Designing an antibody Fv against a winged helix-turn-helix domain

The target is a winged helix-turn-helix domain from Haloferacales.

Target sequence: MYNPTNRSLGPLSGDAYEILLTAIEPSEGIAPEKALGNLREEGFSDGDAEFAIERLLLRGYLYEVDGELFITERAGSSSE

Starting Fv, with VH and VL each numbered sequentially: VH: EVQLVQSGAEVKKPGESLKISCKGSGYTLTPISIGWVRQMPGKGLEWMGFIFPWLSTTNYAPSFQGQVTISADKSISTAYLQWSSLKASDTAMYYCARSGLDESGRPKVSWGQGTLVTVSS VL: DIQMTQSPSSLSASVGDRVTITCRASQSIGDDLAWYQQKPGKAPKLLIYAADILQSGVPSRFSGSGSGTDFTLTISSLQPEDFATYYCQQLDSAPLTFGQGTKVEIK

This is the structural model for those sequences.
């Protein structure tokens, strides 16, 4: 099973992920415009912010439900 | 297996417009973005740009910015590459590549079969 | 823009040989590196994602390694169907540049 938390993201998406980890509460979604706003506040251009979200979705660090972004839980977290 | 089906080969004259398509068939469970890649005869692969339909955003390589338009129609899973005025130097093979996640959440990139575009007087 | 330099540009090898292809990024890209195989007249095929994640259906003789700026694709025992051109692509930041390719030919 792919486990994104053990991978080394490149600088762009890695920085974006760290910012979003502090902005998104666990188990709660965030609207994409607010996520983009948080990234822009930290110096991302619009293009870089949008690309970083695409990369984080593709790398499995985020997922989307009903138009909101969520932080991905580890696959093994439900095996108690 | 996921298959992307591209529109057929085109023979055009300089100055003509063209819109080629890339339609998804088969399946990645979560398609995310579609990119376009040019391969000039006998040359390597060149990334042209992509579209991220969820945020309705496009990104182009600098040499292709303003030269082509990338668009998508999410309801039929089709992406497009479009020229308003073709040049002979646009003669090449054009591939689409769809990035997404499979059922296990692993990244998957699927390629279309290519569209040969020939532009000659 | 991030430049990707592949080495060698071409190589000749025999079936059963161990083949190593390298790719160097002009700046760190973490592990955001993919490897593709392309045969004449065919679309590229993804072999490895995120530097070392083998795609489903790709033979285990293919492996990838590296992080940061230096990456390697290895074919442990070359097979007849492996004669092709191989490309790396950085996926850290746009433009998502390819290396110039490495042609693997039969000796």
């Amino acid at each position: 099973m792919y486990n994104p938390t053990n991978r080394s993201l490149g600088p762009l998406s890695g920085d974006a992920y760290e910012i979003l980890l502090t902005a998104i509460e666990p188990s709660e979604g965030i609207a994409p415009e607010k996520a983009l706003g948080n990234l822009r506040e930290e110096g991302f251009s619009d293009g870089d912010a949008e690309f970083a979200i695409e990369r984080l979705l593709l790398r499995g660090y985020l997922y989307e439900v009903d138009g909101e972004l969520f932080i991905t839980e580890r696959a093994g977290s439900s095996s108690e | 297996e996921v298959q992307l089906v591209q529109s057929g080969a085109e023979v055009k004259k300089p100055g003509e417009s063209l819109k080629i398509s890339c339609k998804g068939s088969g399946y990645t469970l979560t398609p995310i973005s579609i990119g376009w890649v040019r391969q000039m005869p006998g040359k390597g692969l060149e990334w042209m740009g992509f579209i991220f339909p969820w945020l309705s955003t496009t990104n182009y390589a600098p040499s292709f910015q303003g030269q082509v338009t990338i668009s998508a129609d999410k309801s039929i899973s089709t992406a497009y590459l479009q020229w308003s005025s073709l040049k002979a130097s646009d003669t090449a093979m054009y591939y689409c590549a769809r990035s997404g996640l499979d059922e296990s959440g692993r990244p998957k990139v699927s390629w279309g079969q290519g569209t040969l575009v020939t532009v000659s007087s | 823009d991030i430049q990707m330099t592949q080495s060698p540009s071409s190589l000749s090898a025999s079936v059963g040989d161990r083949v190593t292809i390298t790719c160097r990024a002009s700046q760190s890209i973490g592990d955001d590196l993919a490897w593709y195989q392309q045969k004449p007249g065919k679309a590229p095929k993804l072999l490895i994602y995120a530097a070392d994640i083998l795609q489903s259906g790709v033979p285990s003789r293919f492996s990838g390694s590296g992080s940061g700026t230096d990456f390697t694709l290895t074919i442990s025992s070359l097979q007849p169907e492996d004669f092709a051109t191989y490309y790396c692509q950085q996926l850290d930041s746009a433009p998502l540049t390819f290396g110039q390719g490495t042609k693997v030919e039969i000796k």

All structures here are computed models, and the binding outcomes drawn from them are predictions, not measurements.

The first mutant is VL Asp92→Met, at a CDR-L3 aspartate that rests against target Gly10. With this replacement, predicted binding drops sharply. The complex cannot be modelled with confidence, so there are no new contacts to read. One possibility is that the site needs a short, acidic side chain, and methionine is neither.

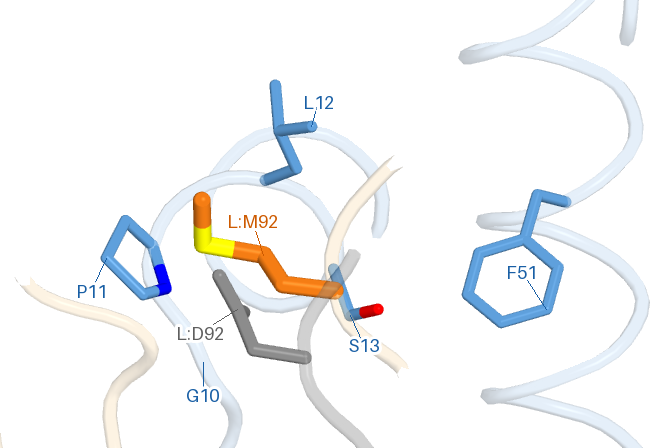
VL Asp92→Met beside target Gly10 to Ser13 and Phe51, with the old side chain gray, the new one orange and target residues blue. In every panel, a dashed line is a polar contact in that particular model; a bond that most other predictions lack is treated as absent in the text.

Next comes VH Phe52→Tyr/VL Ile53→Tyr. The CDR-H2 phenylalanine lies against target Ile53, Glu54 and Leu57, and the CDR-L2 isoleucine against target Arg7. This mutant is predicted to lose much of the starting design's affinity. VH Tyr52 sits on target Glu50 and Phe51 instead, VL Tyr53 finds no lasting partner, and VL Asp31 loses its salt bridge to target Arg59. The added bulk may displace the Fv, though either tyrosine could be responsible.

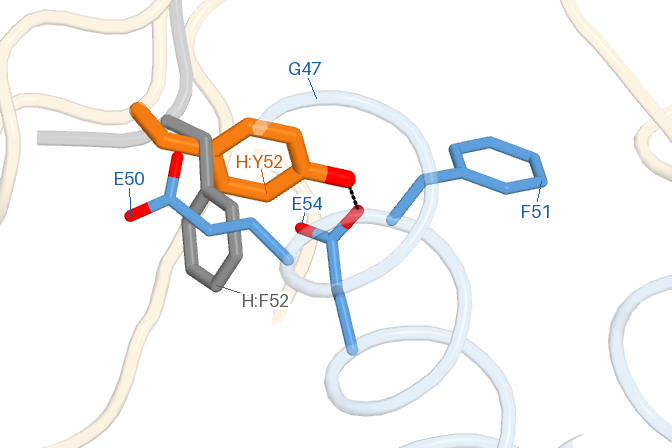
VH Phe52→Tyr near target Glu50, Phe51 and Glu54, with the old binder laid onto the new pose.

VH Trp54→Tyr changes a CDR-H2 ring that touches target Pro32, Leu57, Glu64, Gly67 and Leu69. Set against the starting design, its computed binding is superior, and it becomes the best design so far. Tyrosine keeps those neighbours and adds a hydrogen bond to the backbone of target Gly67. A ring tipped with a hydroxyl probably suits this partly nonpolar, partly polar patch.

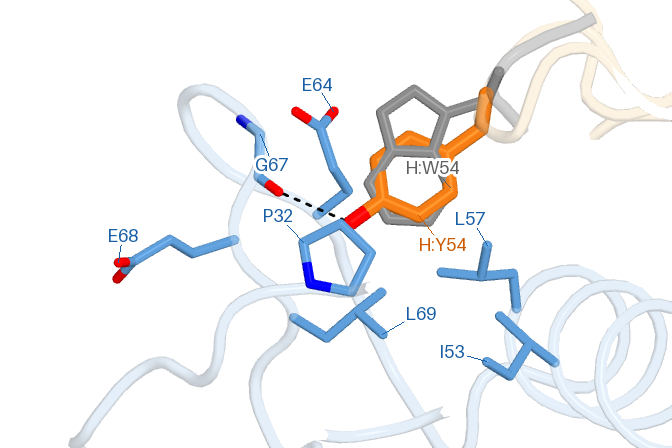
VH Trp54→Tyr among target Pro32, Leu57, Glu64, Gly67 and Leu69.

In VH Leu29→Phe/Pro31→Leu/Pro107→Glu, the two CDR-H1 residues start without stable target contacts, while the CDR-H3 proline only grazes target Leu58. If these replacements are applied, binding is expected to go up, and all three are carried forward. VH Phe29 reaches target Leu57 and Glu64, VH Leu31 covers target Pro32 and Leu69, and VH Glu107 meets target Leu58 while forming a salt bridge with Arg55. Both nonpolar burial and charge pairing plausibly help, but their shares cannot be separated.

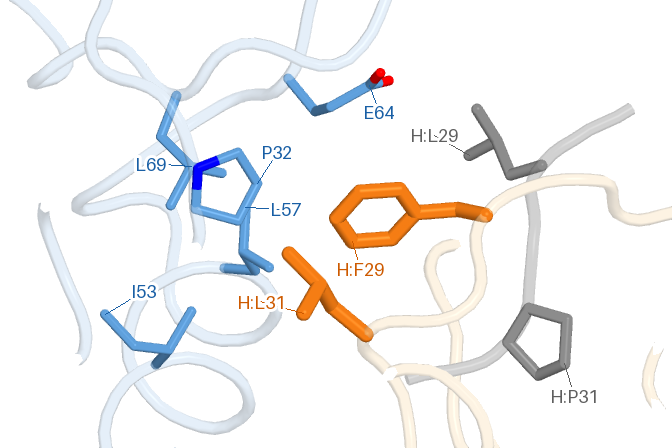
VH Leu29→Phe/Pro31→Leu near target Pro32, Leu57, Glu64 and Leu69, with the old binder laid onto the new pose.

VH Leu31→Tyr revisits the leucine now lying on target Pro32 and Leu69. Modelled binding stays level, and leucine is retained. The tyrosine still touches target Pro32 but exchanges Leu69 for Glu64, apparently an even trade.

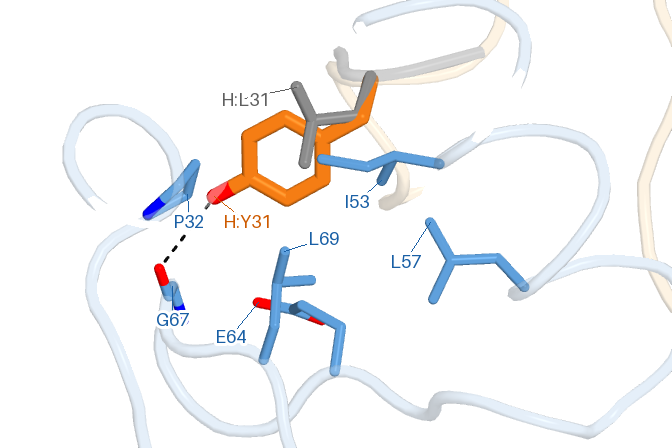
VH Leu31→Tyr beside target Pro32, Glu64 and Leu69.

VH Ile32→Asn/Phe52→Asn/Leu101→Phe involves all three VH loops. The isoleucine contacts target Glu54 and Leu58, the phenylalanine target Glu50, Phe51 and Glu54, and the leucine target Leu58. The mutant is predicted to lose a great deal of affinity, and no reliable arrangement of the complex emerges. Two small polar amides may strip away the nonpolar cover on this target helix, or the larger CDR-H3 residue may crowd it.

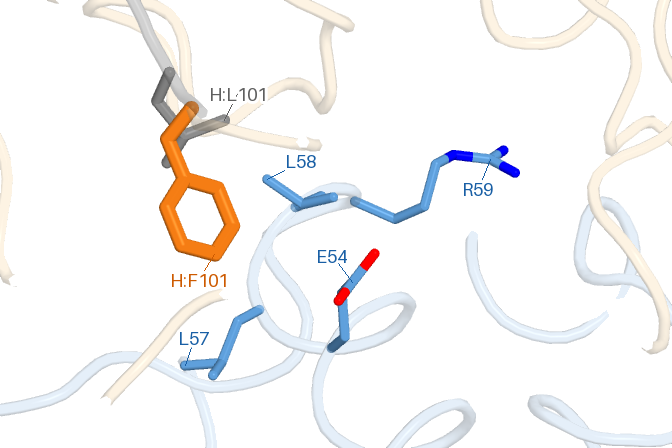
VH Leu101→Phe near target Glu54, Leu57, Leu58 and Arg59, with the mutant laid onto the earlier design's pose.

VH Ile32→Val/VL Gly30→Tyr trims the same isoleucine, on target Glu54 and Leu58, and enlarges a CDR-L1 glycine that skims target Ser8 to Pro11. Compared with the best design so far, its predicted binding is inferior. VH Val32 no longer reaches target Leu58. VL Tyr30 settles on target Gly10 and Pro11, but neighbouring VL Asp31 and Asp32 lose hydrogen bonds to that loop's backbone. Either loss could outweigh the new packing.

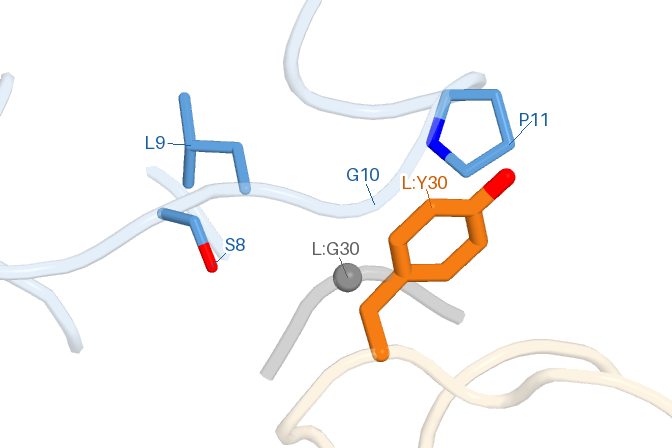
VL Gly30→Tyr alongside target Ser8, Leu9, Gly10 and Pro11.

VH Ser33→Ala removes the hydroxyl from a CDR-H1 serine that hydrogen-bonds to target Glu54 through both side chain and backbone. With alanine in place, binding is expected to stay flat, so serine remains. Only the backbone bond survives. The hydroxyl's bond may be worth little because both partners must give up water to form it.

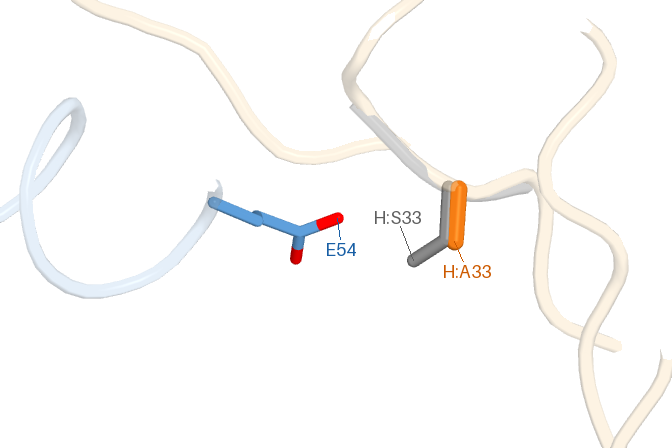
VH Ser33→Ala next to target Glu54.

In VH Leu55→Asp/VL Asp32→Glu, the CDR-H2 leucine leans on target Glu50, while the CDR-L1 aspartate pairs with target Arg55 and Arg59 and hydrogen-bonds to the Gly10 backbone. Given these replacements, predicted binding rises, and both are kept. VH Asp55 gains a salt bridge to target Arg40, despite sitting near the like charge of target Glu50. VL Glu32 holds both arginines but gives up the backbone bond. The new salt bridge is a tempting explanation, although neither replacement is tested alone.

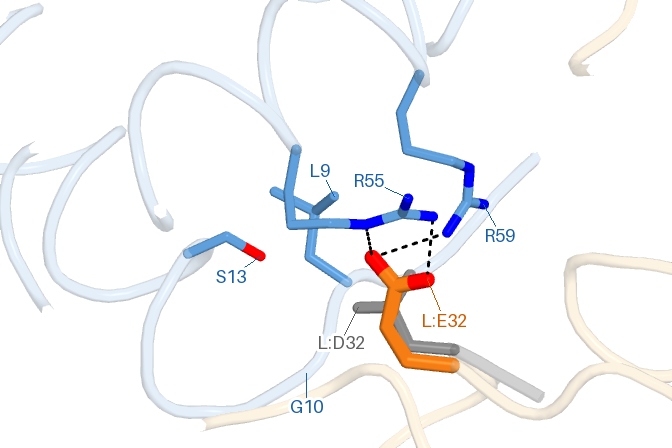
VL Asp32→Glu with target Gly10, Arg55 and Arg59.

VH Ile32→Ser changes only the CDR-H1 isoleucine that spans target Glu54 and Leu58. This mutant is expected to lose affinity. Serine scarcely reaches target Glu54 and misses Leu58, while VH Leu31 and Tyr54 both come away from target Pro32. Isoleucine's nonpolar bulk seems to seat this whole region, which also fits the losses in the valine and asparagine mutants.

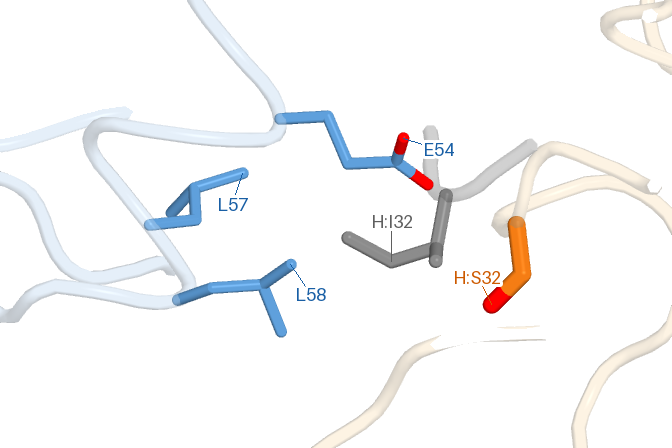
VH Ile32→Ser facing target Glu54, Leu57 and Leu58.

In VH Thr57→Leu/VH Gly100→Ser/VL Pro95→Asn, the CDR-H2 threonine touches target Asp46 and hydrogen-bonds to Glu50. The CDR-H3 glycine brushes target Leu58, and the CDR-L3 proline has no regular target partner. Against the best design so far, computed binding is weaker. VH Leu57 touches target Glu50 without the hydrogen bond, and the other new residues make no lasting contact. VH Glu107 gains salt bridges to target Arg7 and Arg59, yet VH Ile32 and Ser99 leave target Leu58. The lost bond or altered loop shapes could be the cause.

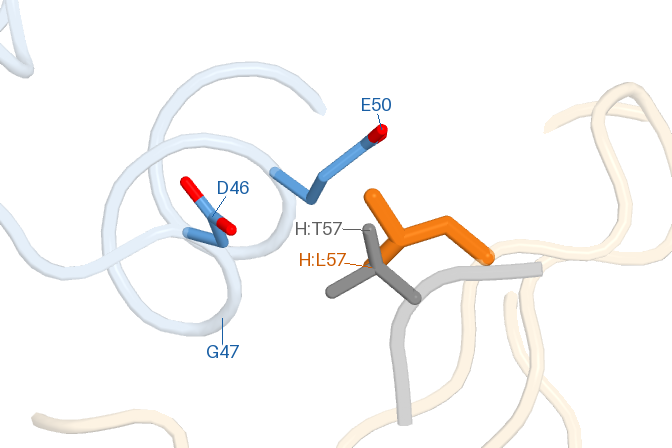
VH Thr57→Leu near target Asp46, Gly47 and Glu50.

VH Ser99→Ala/VL Asp31→Gly alters a CDR-H3 serine on target Leu58 and a CDR-L1 aspartate paired with target Arg59. If both are applied, modelled binding stays flat, and neither is adopted. Alanine preserves the serine's contact, while glycine trades the salt bridge for a hydrogen bond between its backbone and that of target Ser8. The bridge may be dispensable because VL Glu32 also engages that arginine.

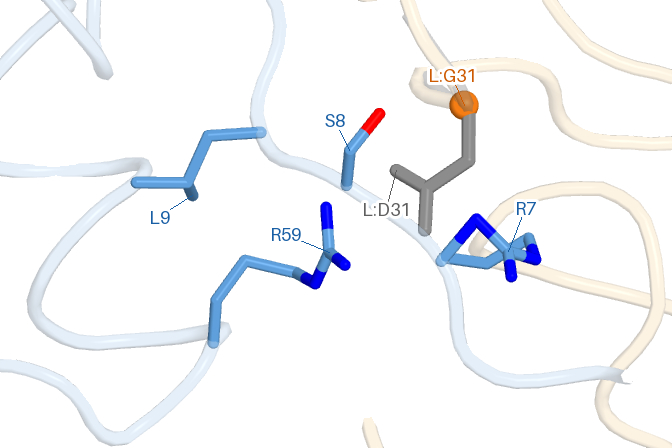
VL Asp31→Gly beside target Arg7, Ser8, Leu9 and Arg59.

VL Asp52→Glu/Asp92→Glu lengthens two acids by one carbon each. The first, in CDR-L2, pairs with target Arg7, and the second touches target Gly10 and hydrogen-bonds to the Leu12 backbone. Predicted binding falls steeply. The contacts do not explain this, since all persist and VL Glu92 even adds packing against target Pro11 and Leu12. The earlier methionine result hints that length matters at VL position 92, but VL Glu52 may share the blame.

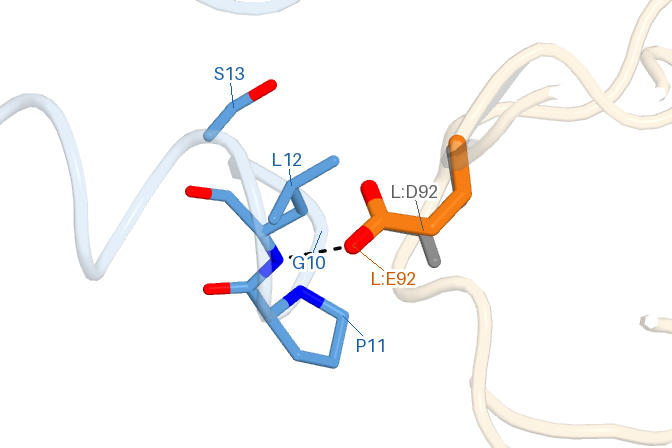
VL Asp92→Glu against target Gly10, Pro11, Leu12 and Ser13.

VL Glu32→His replaces the acid that bridges target Arg55 and Arg59. The mutant is predicted to suffer a large loss of affinity. Histidine touches target Leu9 and Arg59 and hydrogen-bonds to target Ser13, Arg59 and the Gly10 backbone, but both salt bridges disappear. A mostly neutral ring probably cannot stand in for the negative charge that aspartate or glutamate offers two arginines.

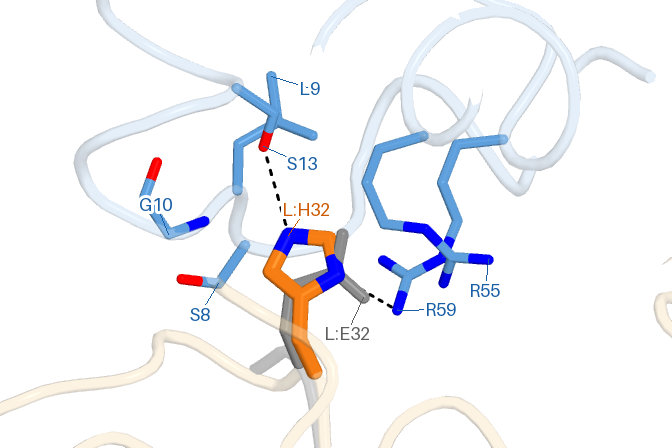
VL Glu32→His among target Leu9, Gly10, Ser13, Arg55 and Arg59.

VL Asp31→Gly/Ala94→Pro again removes the aspartate paired with target Arg59, and also changes a CDR-L3 alanine that now lacks a stable target contact. Set against the best design so far, its predicted binding is indistinguishable, and it is not carried forward. VL Gly31 again bonds to the target Ser8 backbone, and VL Pro94 meets target Phe51. These gains may simply offset the missing salt bridge.

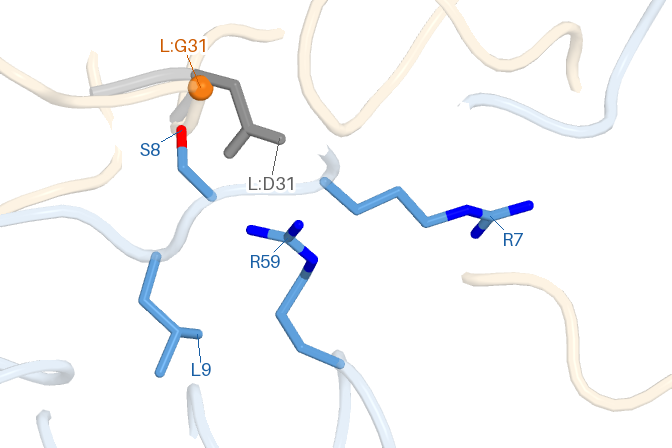
VL Asp31→Gly near target Arg7, Ser8, Leu9 and Arg59.

The best design overall carries VH Leu29→Phe/Pro31→Leu/Trp54→Tyr/Leu55→Asp/Pro107→Glu and VL Asp32→Glu. It is predicted to bind far better than the starting design, and its interface is modelled with confidence.

Final sequence: VH: EVQLVQSGAEVKKPGESLKISCKGSGYTFTLISIGWVRQMPGKGLEWMGFIFPYDSTTNYAPSFQGQVTISADKSISTAYLQWSSLKASDTAMYYCARSGLDESGREKVSWGQGTLVTVSS VL: DIQMTQSPSSLSASVGDRVTITCRASQSIGDELAWYQQKPGKAPKLLIYAADILQSGVPSRFSGSGSGTDFTLTISSLQPEDFATYYCQQLDSAPLTFGQGTKVEIK

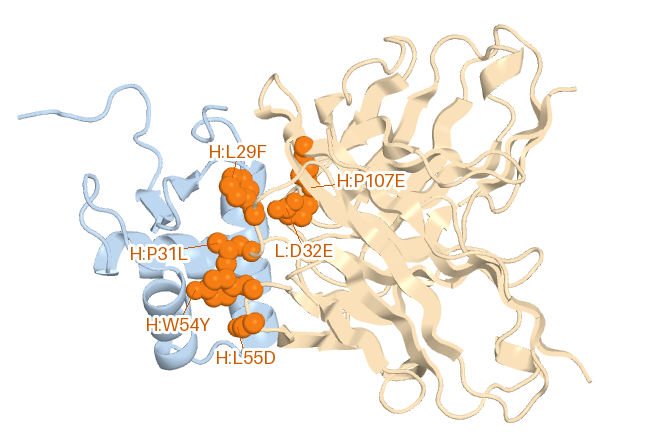
The whole final complex, with the target pale blue, the binder pale orange and side chains that differ from the start as orange spheres.

For this target, the predictions favor acids facing its arginines. The clearest case is VL position 32, between target Arg55 and Arg59. VH Glu107 near target Arg55 and VH Asp55 near target Arg40 fit the pattern, though each arrives alongside other replacements. They also favor nonpolar cover for the target helix from Glu50 to Leu58, especially VH Ile32 and probably VH Phe52. Around target Pro32, they prefer tyrosine to tryptophan at VH position 54 and accept leucine or tyrosine at VH position 31, with VH Phe29 nearby on target Glu64.

The side chains of VH Ser33, VH Ser99, VL Asp31 and VL Ala94 look more open to change. The predictions argue against shrinking VH Ile32 or removing the charge at VL position 32, and, less certainly, against lengthening VL Asp92 or giving up the hydrogen bond from VH Thr57 to target Glu50. Extra contacts alone are a poor guide, since several mutants gain them while losing predicted affinity.